Side-chain substitutions in a minibinder against a Dothideomycetes bHLH protein

The binder covers a long, mostly helical surface of its target, a bHLH domain-containing protein from Dothideomycetes. This surface runs from a charged patch, across a stretch rich in nonpolar side chains, to a loop bearing a tryptophan. The binder has 64 residues and three helices.

Target sequence: MSPSPSDPPAERPRLTEAQKKENHIRSEQKRREAIREGFDRLANIVPGMYGQGRSEAVVLEATIKYMRNKILERQQIIAEAQAKGINTTGWELPKETVEACEAQLKRVQEEQLQQQQQQQQQQNSK

Starting binder sequence: QPNVDFKELVDLVAEGIAMKEEADGSSESEDAIAALARKIISLAFQILEDLGVDELRAKVEELQ

Computed backbone of the complex, before any changes:
């Protein structure tokens, strides 16, 4: 039996249906693992969230708080630099970023004041 | 000027929480939530890196 010179080498085997299903499962697992790893990394750097990457909404809300605090810290650094006569051109955050941060801070402060007033009224009603 | 889109992150997180509360377990709902989660995580890390607070503090100390 002699090989035909016109026969191409065996083409790469097409994936079977079982191989296609396994590749899909493996691809979905990698996607979920990447998202999980992202939440774990985020929880490991956000204060108070270490090891809590599975509590996704909690981690995200804590991340927003952490970023708000970092934005405020950056604004304080800029103000300190300006007071020392340092040229801070190009250091400013976008205006909408600062405004969004300030709006959230104001909302948190208003909620805390309302809670304090409710606690005072409960104590006085005794 | 650093590119820190905090408002976009806040809006995306609110959208993600709303999507999870309305989720019906369908593959479309889960795909949409997963896509949004990837975007939120990516943006969060980009913002944390771009804020560079420790680097800026060190620069102020160096320039004194």
């Amino acid at each position: 039996m002699s090989p035909s010179p016109s026969d191409p080498p065996a083409e790469r085997p097409r994936l079977t249906e079982a191989q296609k299903k396994e590749n899909h499962i493996r691809s979905e697992q990698k996607r979920r693992e990447a998202i999980r790893e992202g939440f774990d990394r985020l929880a490991n750097i956000v204060p108070g969230m270490y090891g809590q990457g599975r509590s996704e909404a909690v981690v995200l809300e804590a991340t927003i708080k952490y970023m708000r605090n970092k934005i405020l810290e950056r604004q304080q650094i800029i103000a300190e630099a300006q007071a020392k006569g340092i040229n801070t051109t190009g250091w400013e955050l976008p205006k909408e970023t600062v405004e969004a941060c300030e709006a959230q801070l104001k909302r948190v402060q208003e909620e805390q004041l309302q809670q304090q007033q409710q606690q005072q009224q409960q104590q006085n009603s005794k | 000027q650093p590119n820190v889109d905090f408002k976009e992150l806040v809006d995306l997180v609110a959208e993600g929480i709303a999507m999870k509360e309305e989720a019906d377990g369908s593959s479309e709902s889960e795909d949409a939530i997963a896509a949004l989660a990837r975007k939120i995580i990516s943006l969060a890390f980009q913002i944390l890196e771009d804020l560079g607070v420790d680097e800026l503090r060190a620069k102020v100390e160096e320039l004194q």

All structures and binding outcomes described here are computational estimates, and none has been measured. Each design places substitutions in the current lead, the best binder so far, which at first is the starting sequence.

1. Phe6Asn + Lys20Arg + Ile40Val + Leu48Val makes the design far less likely to bind, by the model. In the starting binder, Phe6 nestles among target residues including Ile64, Met67 and Ile71, and Leu48 meets target Ile45, Tyr66 and Met67. Binder Lys20 pairs with target Glu56, and binder Ile40 touches target Leu60. The variant cannot be placed reliably. Lost nonpolar packing is a plausible cause, but no single substitution can be blamed.

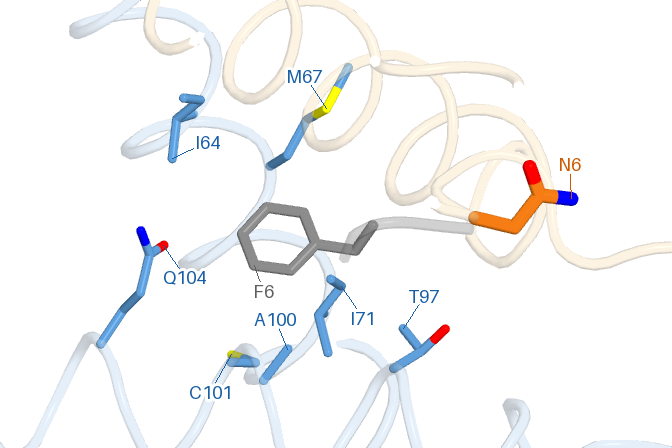
Phe6Asn, laid onto the earlier design's pose near target Ile64, Met67 and Ile71, with the old side chain gray, the new one orange and target residues blue. These views use one predicted model apiece and draw its polar contacts as dashes; the text follows the consensus of the predictions, so the two can differ.

2. With Val10Leu, the model finds binding more likely. Both side chains reach from helix 1 to target Ile64 and Gln104, while contacts from binder Phe6 to target Gln104 and binder Val13 to target Leu60 disappear. The longer leucine may fill the space better, although its unchanged partners do not establish this. This design becomes the current lead.

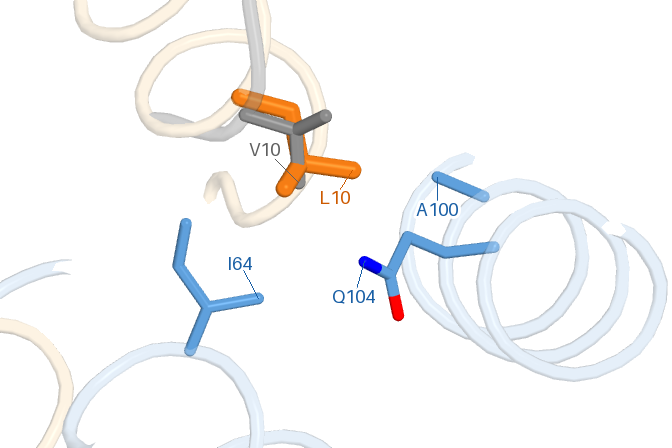
Val10Leu beside target Ile64, Ala100 and Gln104.

3. Asp31Glu leaves the predicted likelihood of binding about the same. In helix 2, the aspartate forms a salt bridge with target Arg31 but lies near the negative target Glu28. The glutamate loses both interactions and only grazes Arg31, so lost attraction and relieved repulsion may cancel. The substitution is not kept.

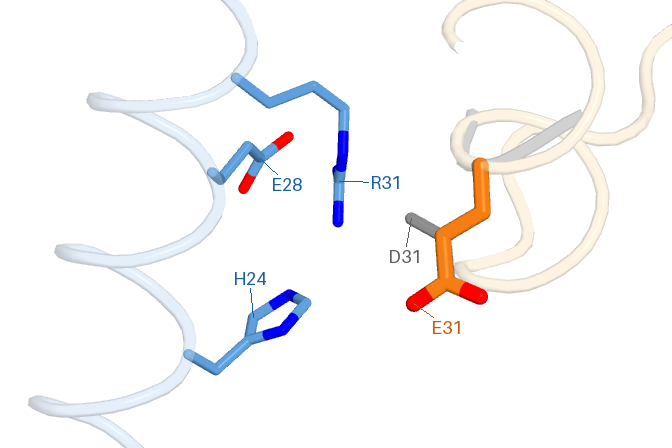
Asp31Glu with target His24, Glu28 and Arg31.

4. The Ala44Leu design is less likely to bind, by the model. This helix 2 alanine rests against target Leu42, and leucine also reaches target Thr63 and Met67. However, binder Phe6 loses target Met67 and picks up target Thr97. The larger side chain may disturb neighboring packing, so extra contacts need not be a gain. Alanine stays.

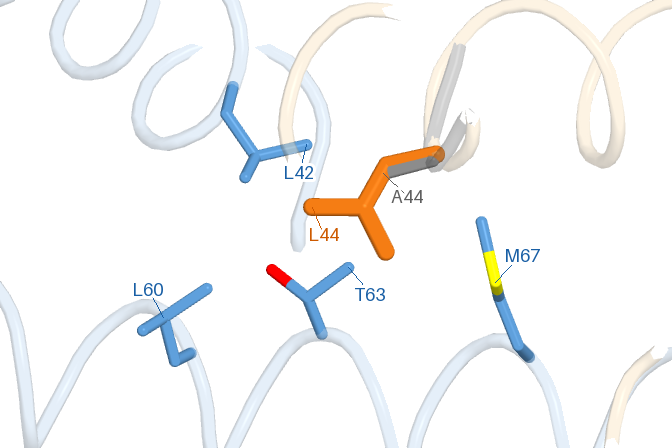
Ala44Leu among target Leu42, Thr63 and Met67.

5. Ile41Gly lowers the modelled chance of binding. Isoleucine in helix 2 covers target Ile35, Gly38 and Phe39, whereas glycine scarcely reaches target Leu42. Because target Gly38 has no side chain, it probably leaves a hollow that the binder needs to fill. Glycine may also destabilize the binder's helix. The current lead stands.

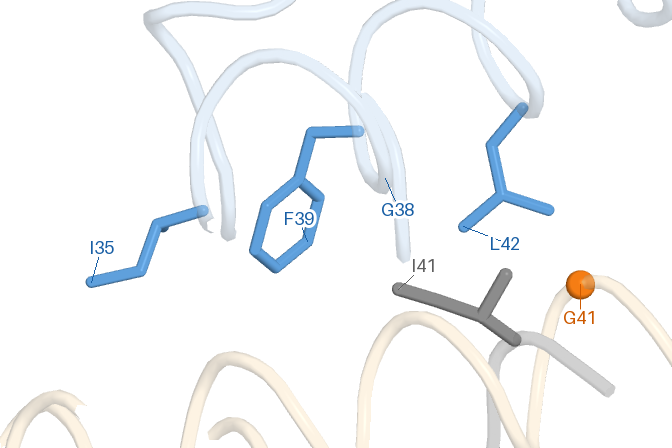
Ile41Gly opposite target Ile35, Gly38, Phe39 and Leu42.

6. Leu9Phe + Asp31Glu + Arg38Glu + Ile40Thr gives a design that the model rates more likely to bind. In helix 1, Phe9 keeps leucine's contact with target Met67 and adds target Thr63 and Ile64. In helix 2, Glu38 replaces a positive charge near target Arg31 with a salt bridge to it. Binder Glu31 trades its predecessor's bridge to that arginine for a hydrogen bond to target His24, while binder position 40 still only brushes target Leu60. Binder Glu30 also gains a bridge to target Arg32. Broader packing and better charge matching are both plausible causes, but neither is isolated. All four substitutions join Val10Leu in the current lead.

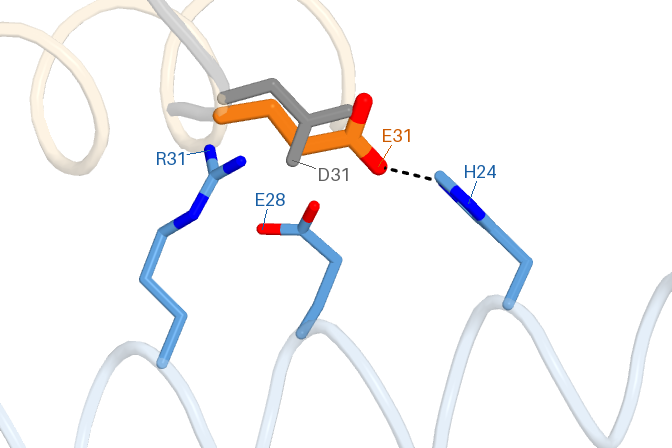
Asp31Glu near target His24, Glu28 and Arg31.

7. Ile41Gly, applied to this new lead, makes binding far less likely in the model. The position again loses target Ile35, Gly38 and Phe39, and the binder's polar links to target His24 and Arg32 also go. Binder Ala37 now touches target Phe39, apparently without compensating. Losses in both backgrounds suggest that binder position 41 needs bulk, and isoleucine is retained.

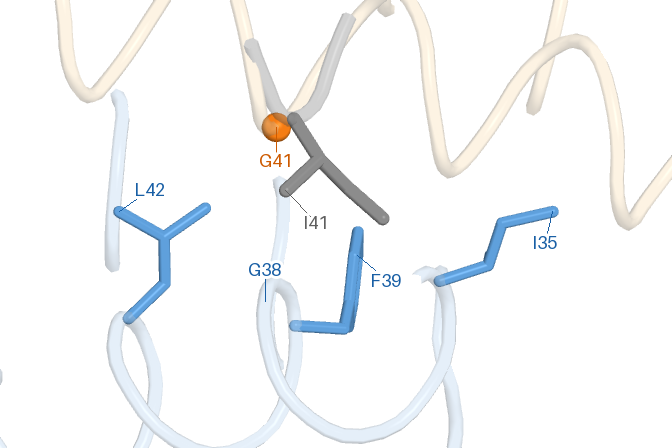
Ile41Gly with target Ile35, Gly38, Phe39 and Leu42.

8. After Phe45Tyr, predicted binding is about as likely as before. Either ring projects from helix 2 onto target Arg41, Leu42 and Ile45, and tyrosine adds hydrogen bonds to the target backbone at Gly38 and Leu42. These may only repay the cost of taking the hydroxyl out of water. Phenylalanine stays.

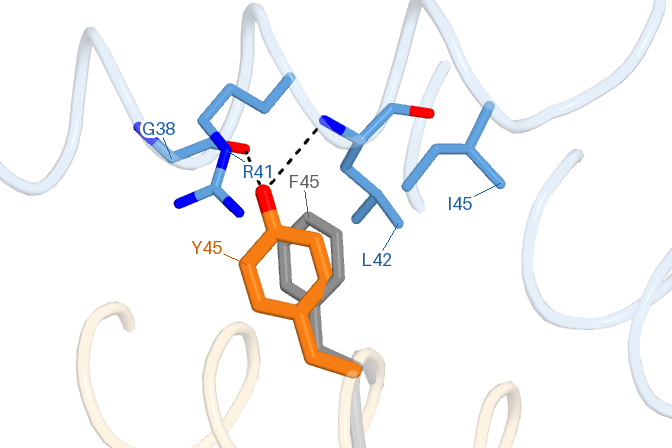
Phe45Tyr against target Gly38, Arg41, Leu42 and Ile45.

9. Val53Gln has little effect on the computed chance of binding. In helix 3, valine lies against target Lys70 and Glu73. Glutamine hydrogen-bonds to the Lys70 backbone and to target Glu73 and Arg74, but binder Leu51 loses its hydrogen bond to that arginine and binder Leu56 its packing there. The exchange appears even and is not adopted.

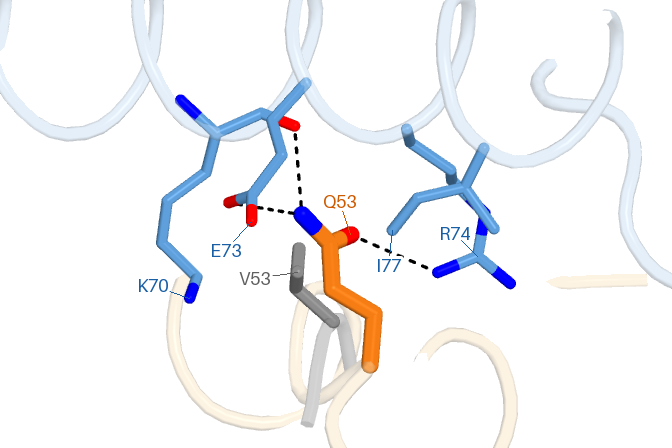
Val53Gln beside target Lys70, Glu73 and Arg74.

10. Glu22Ala + Ser27Glu + Glu31Ser + Lys59Glu is about as likely to bind as the current lead, by the model. Binder positions 22 and 27 have no lasting target contact before or after, and position 59 touches target Trp91 with either charge. Binder Ser31 gives up the hydrogen bond to target His24 but also escapes repulsion from target Glu28, which may offset the loss. None is carried forward.

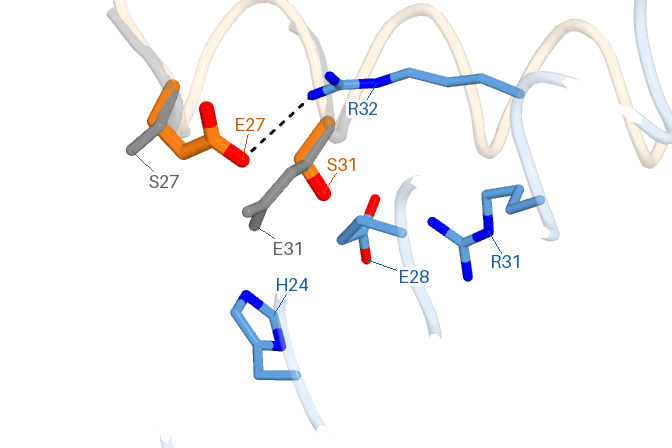
Glu31Ser and Ser27Glu with target His24, Glu28, Arg31 and Arg32.

11. For Gln1Asn + Ala37Val + Ile41Met + Lys59Ile, the modelled likelihood of binding hardly moves. Binder Asn1 preserves the hydrogen bonds to the target loop, and binder Ile59 still meets target Trp91. In helix 2, Met41 keeps target Gly38 and Phe39 while exchanging Ile35 for Leu42, and Val37 spans target Ile35 and Phe39. The patch remains covered, which may explain why methionine is tolerated here although glycine was not. The current lead is unchanged.

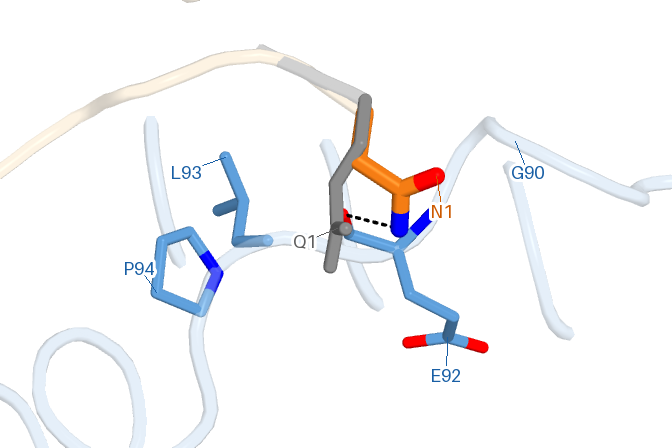
Gln1Asn near target Gly90, Glu92, Leu93 and Pro94.

12. Gln1Met makes binding neither more nor less likely, by the model. At the binder's amino terminus, methionine swaps a hydrogen bond to the backbone of target Glu92 for contact with target Leu93 and Pro94. The main-chain bond to target Gly90 persists, as it needs no particular side chain. Glutamine stays.

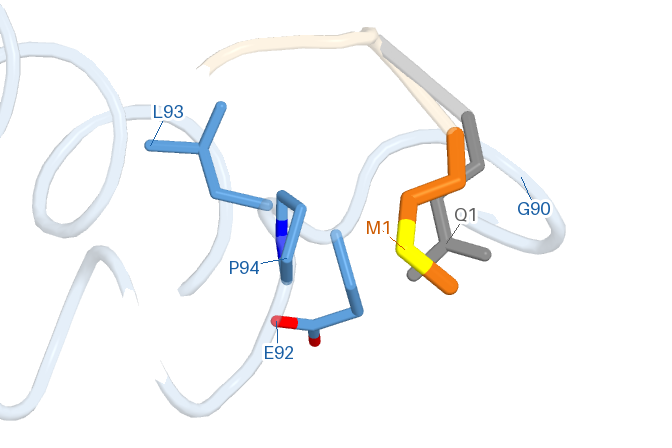
Gln1Met beside target Gly90, Glu92, Leu93 and Pro94.

13. With Gln64Met, the design is predicted to be about equally likely to bind. The binder's last residue goes from skimming target Lys84 to resting on it, while binder Val4 loses its packing against target Thr97. A contact at a potentially mobile chain end may be worth little, and the substitution is dropped.

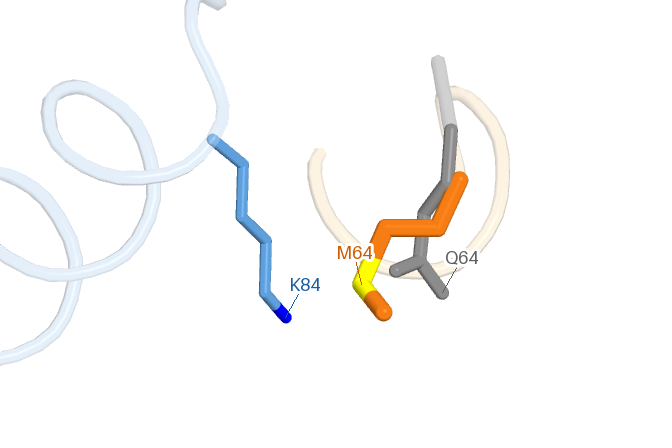
Gln64Met next to target Lys84.

14. Phe45Pro leaves the design far less likely to bind, according to the model. Proline retains target Leu42 and Ile45 but loses Arg41, and the binder's distant amino terminus loses hydrogen bonds to target Gly90 and Thr97. Proline lacks both the aromatic surface that tyrosine preserved and a backbone amide hydrogen, so it may distort helix 2 as well as thin the packing. It is rejected.

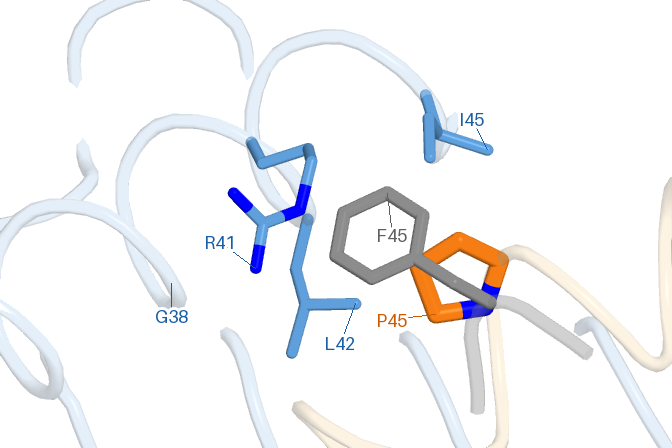
Phe45Pro against target Arg41, Leu42 and Ile45.

15. Leu10Arg + Leu51Phe + Arg57Ser + Leu63Val sharply reduces the predicted chance of binding. Binder Arg10 brings a charge beside nonpolar target Ile64 and loses target Gln104. In helix 2, Phe51 gains target Met67 but loses target Leu93. In helix 3, Ser57 forfeits the salt bridge to target Glu73, and Val63 exchanges target Trp91 for Lys84. Any of these could contribute, and none is kept.

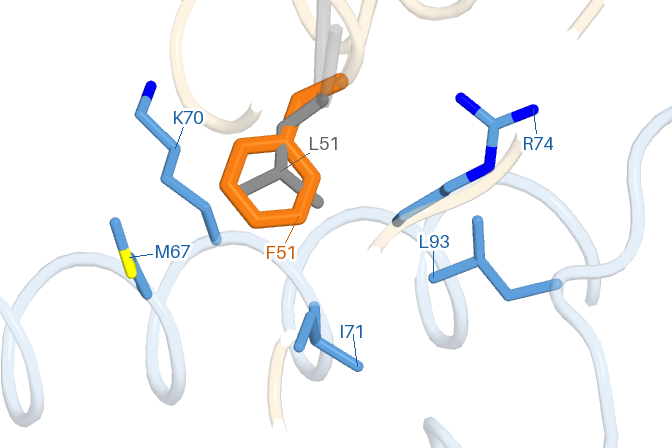
Leu51Phe among target Met67, Lys70, Ile71, Arg74 and Leu93.

16. Pro2Arg leaves the modelled chance of binding essentially level. Both residues touch target Leu93, although arginine approaches the similarly charged target Arg74. In the binder's terminal loop, water may screen this repulsion. Proline remains.

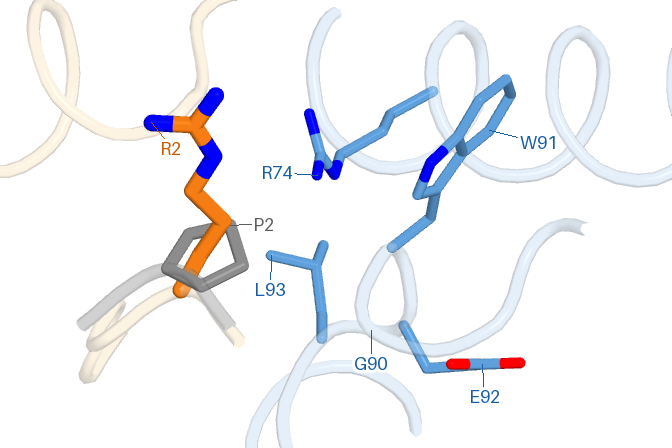
Pro2Arg near target Arg74, Trp91 and Leu93.

17. The Glu31Gln design is about as likely to bind as the current lead, by the model. Neutral glutamine removes the repulsion from target Glu28 but loses the hydrogen bond to target His24, leaving only glancing contacts. Together with the aspartate and serine designs, this suggests a permissive position. Glutamate stays.

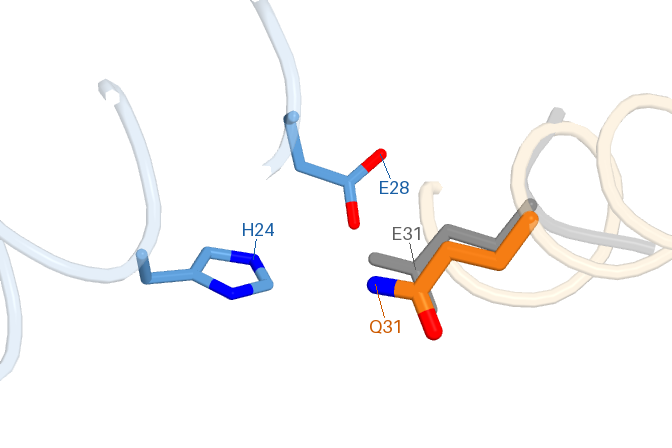
Glu31Gln with target His24 and Glu28.

18. Glu30Leu scarcely alters the computed likelihood of binding. The salt bridge from helix 2 to target Arg32 disappears, and leucine finds no stable partner. The bridge, which appeared in design 6, therefore seems dispensable, as ion pairs open to water often are. The current lead is retained.

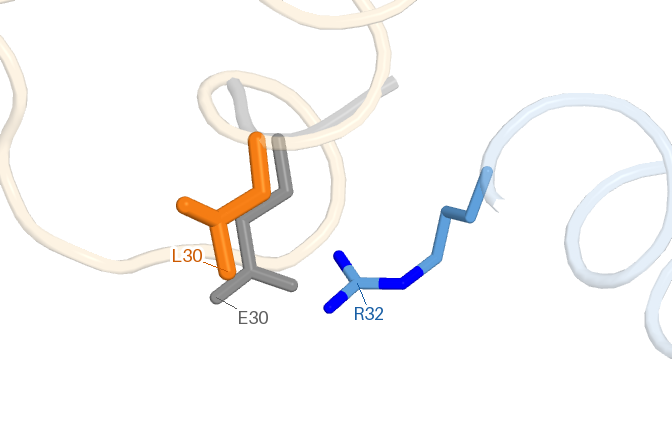
Glu30Leu and target Arg32.

19. With Gln1Asn + Glu38Gly + Ala44Lys + Leu48Arg, the model finds binding far less likely. No dependable arrangement of the complex emerges, so only the old contacts can guide interpretation. Binder Glu38 paired with target Arg31, binder Ala44 met target Leu42, and binder Leu48 lay against target Tyr66 and Met67. Placing charges at the nonpolar sites is probably costly, and glycine may weaken helix 2, but the effects cannot be separated. The design is discarded.

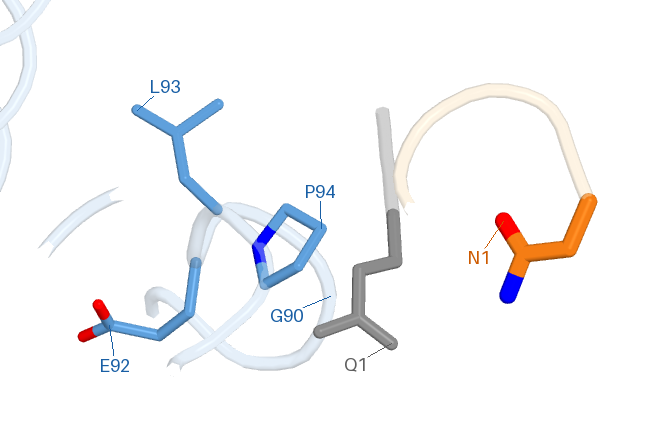
Gln1Asn, laid onto the earlier design's pose near target Gly90, Glu92, Leu93 and Pro94.

The best overall is design 6, which carries Leu9Phe + Val10Leu + Asp31Glu + Arg38Glu + Ile40Thr. By the model, it is far more likely to bind than the starting binder, and its interface is predicted with confidence.

Final binder sequence: QPNVDFKEFLDLVAEGIAMKEEADGSSESEEAIAALAEKTISLAFQILEDLGVDELRAKVEELQ

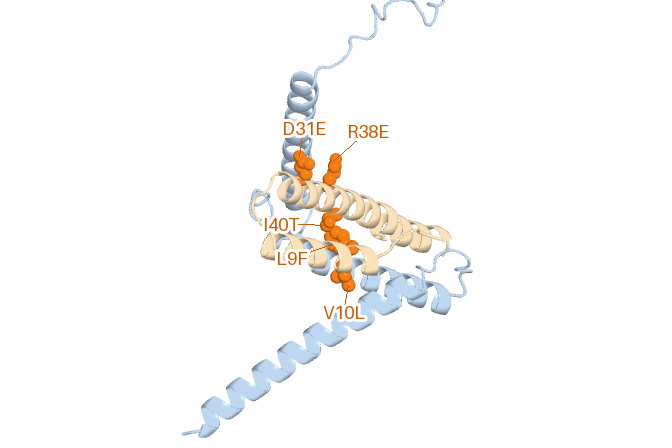
The final complex, with the target pale blue, the binder pale orange and side chains that differ from the start as orange spheres.

The predictions favor a binder that covers the target's nonpolar stretch with well-fitted side chains. The clearest preferences are for leucine over valine at binder position 10, against target Ile64; a bulky nonpolar residue at 41, over target Gly38 and Phe39; a small one at 44, facing target Leu42; and an aromatic ring at 45. Binder Phe6, Phe9, Leu48 and Leu51 extend this packing, while binder Glu38, Lys20 and Arg57 complement target Arg31, Glu56 and Glu73, respectively, although these positions were changed only in combinations. The binder's termini and positions 30, 31 and 53 tolerate change, and added hydrogen bonds alone bring no predicted gain. The predictions argue against glycine or proline at the packing positions of helix 2, extra bulk at 44 and, less certainly, charged side chains within the nonpolar interface.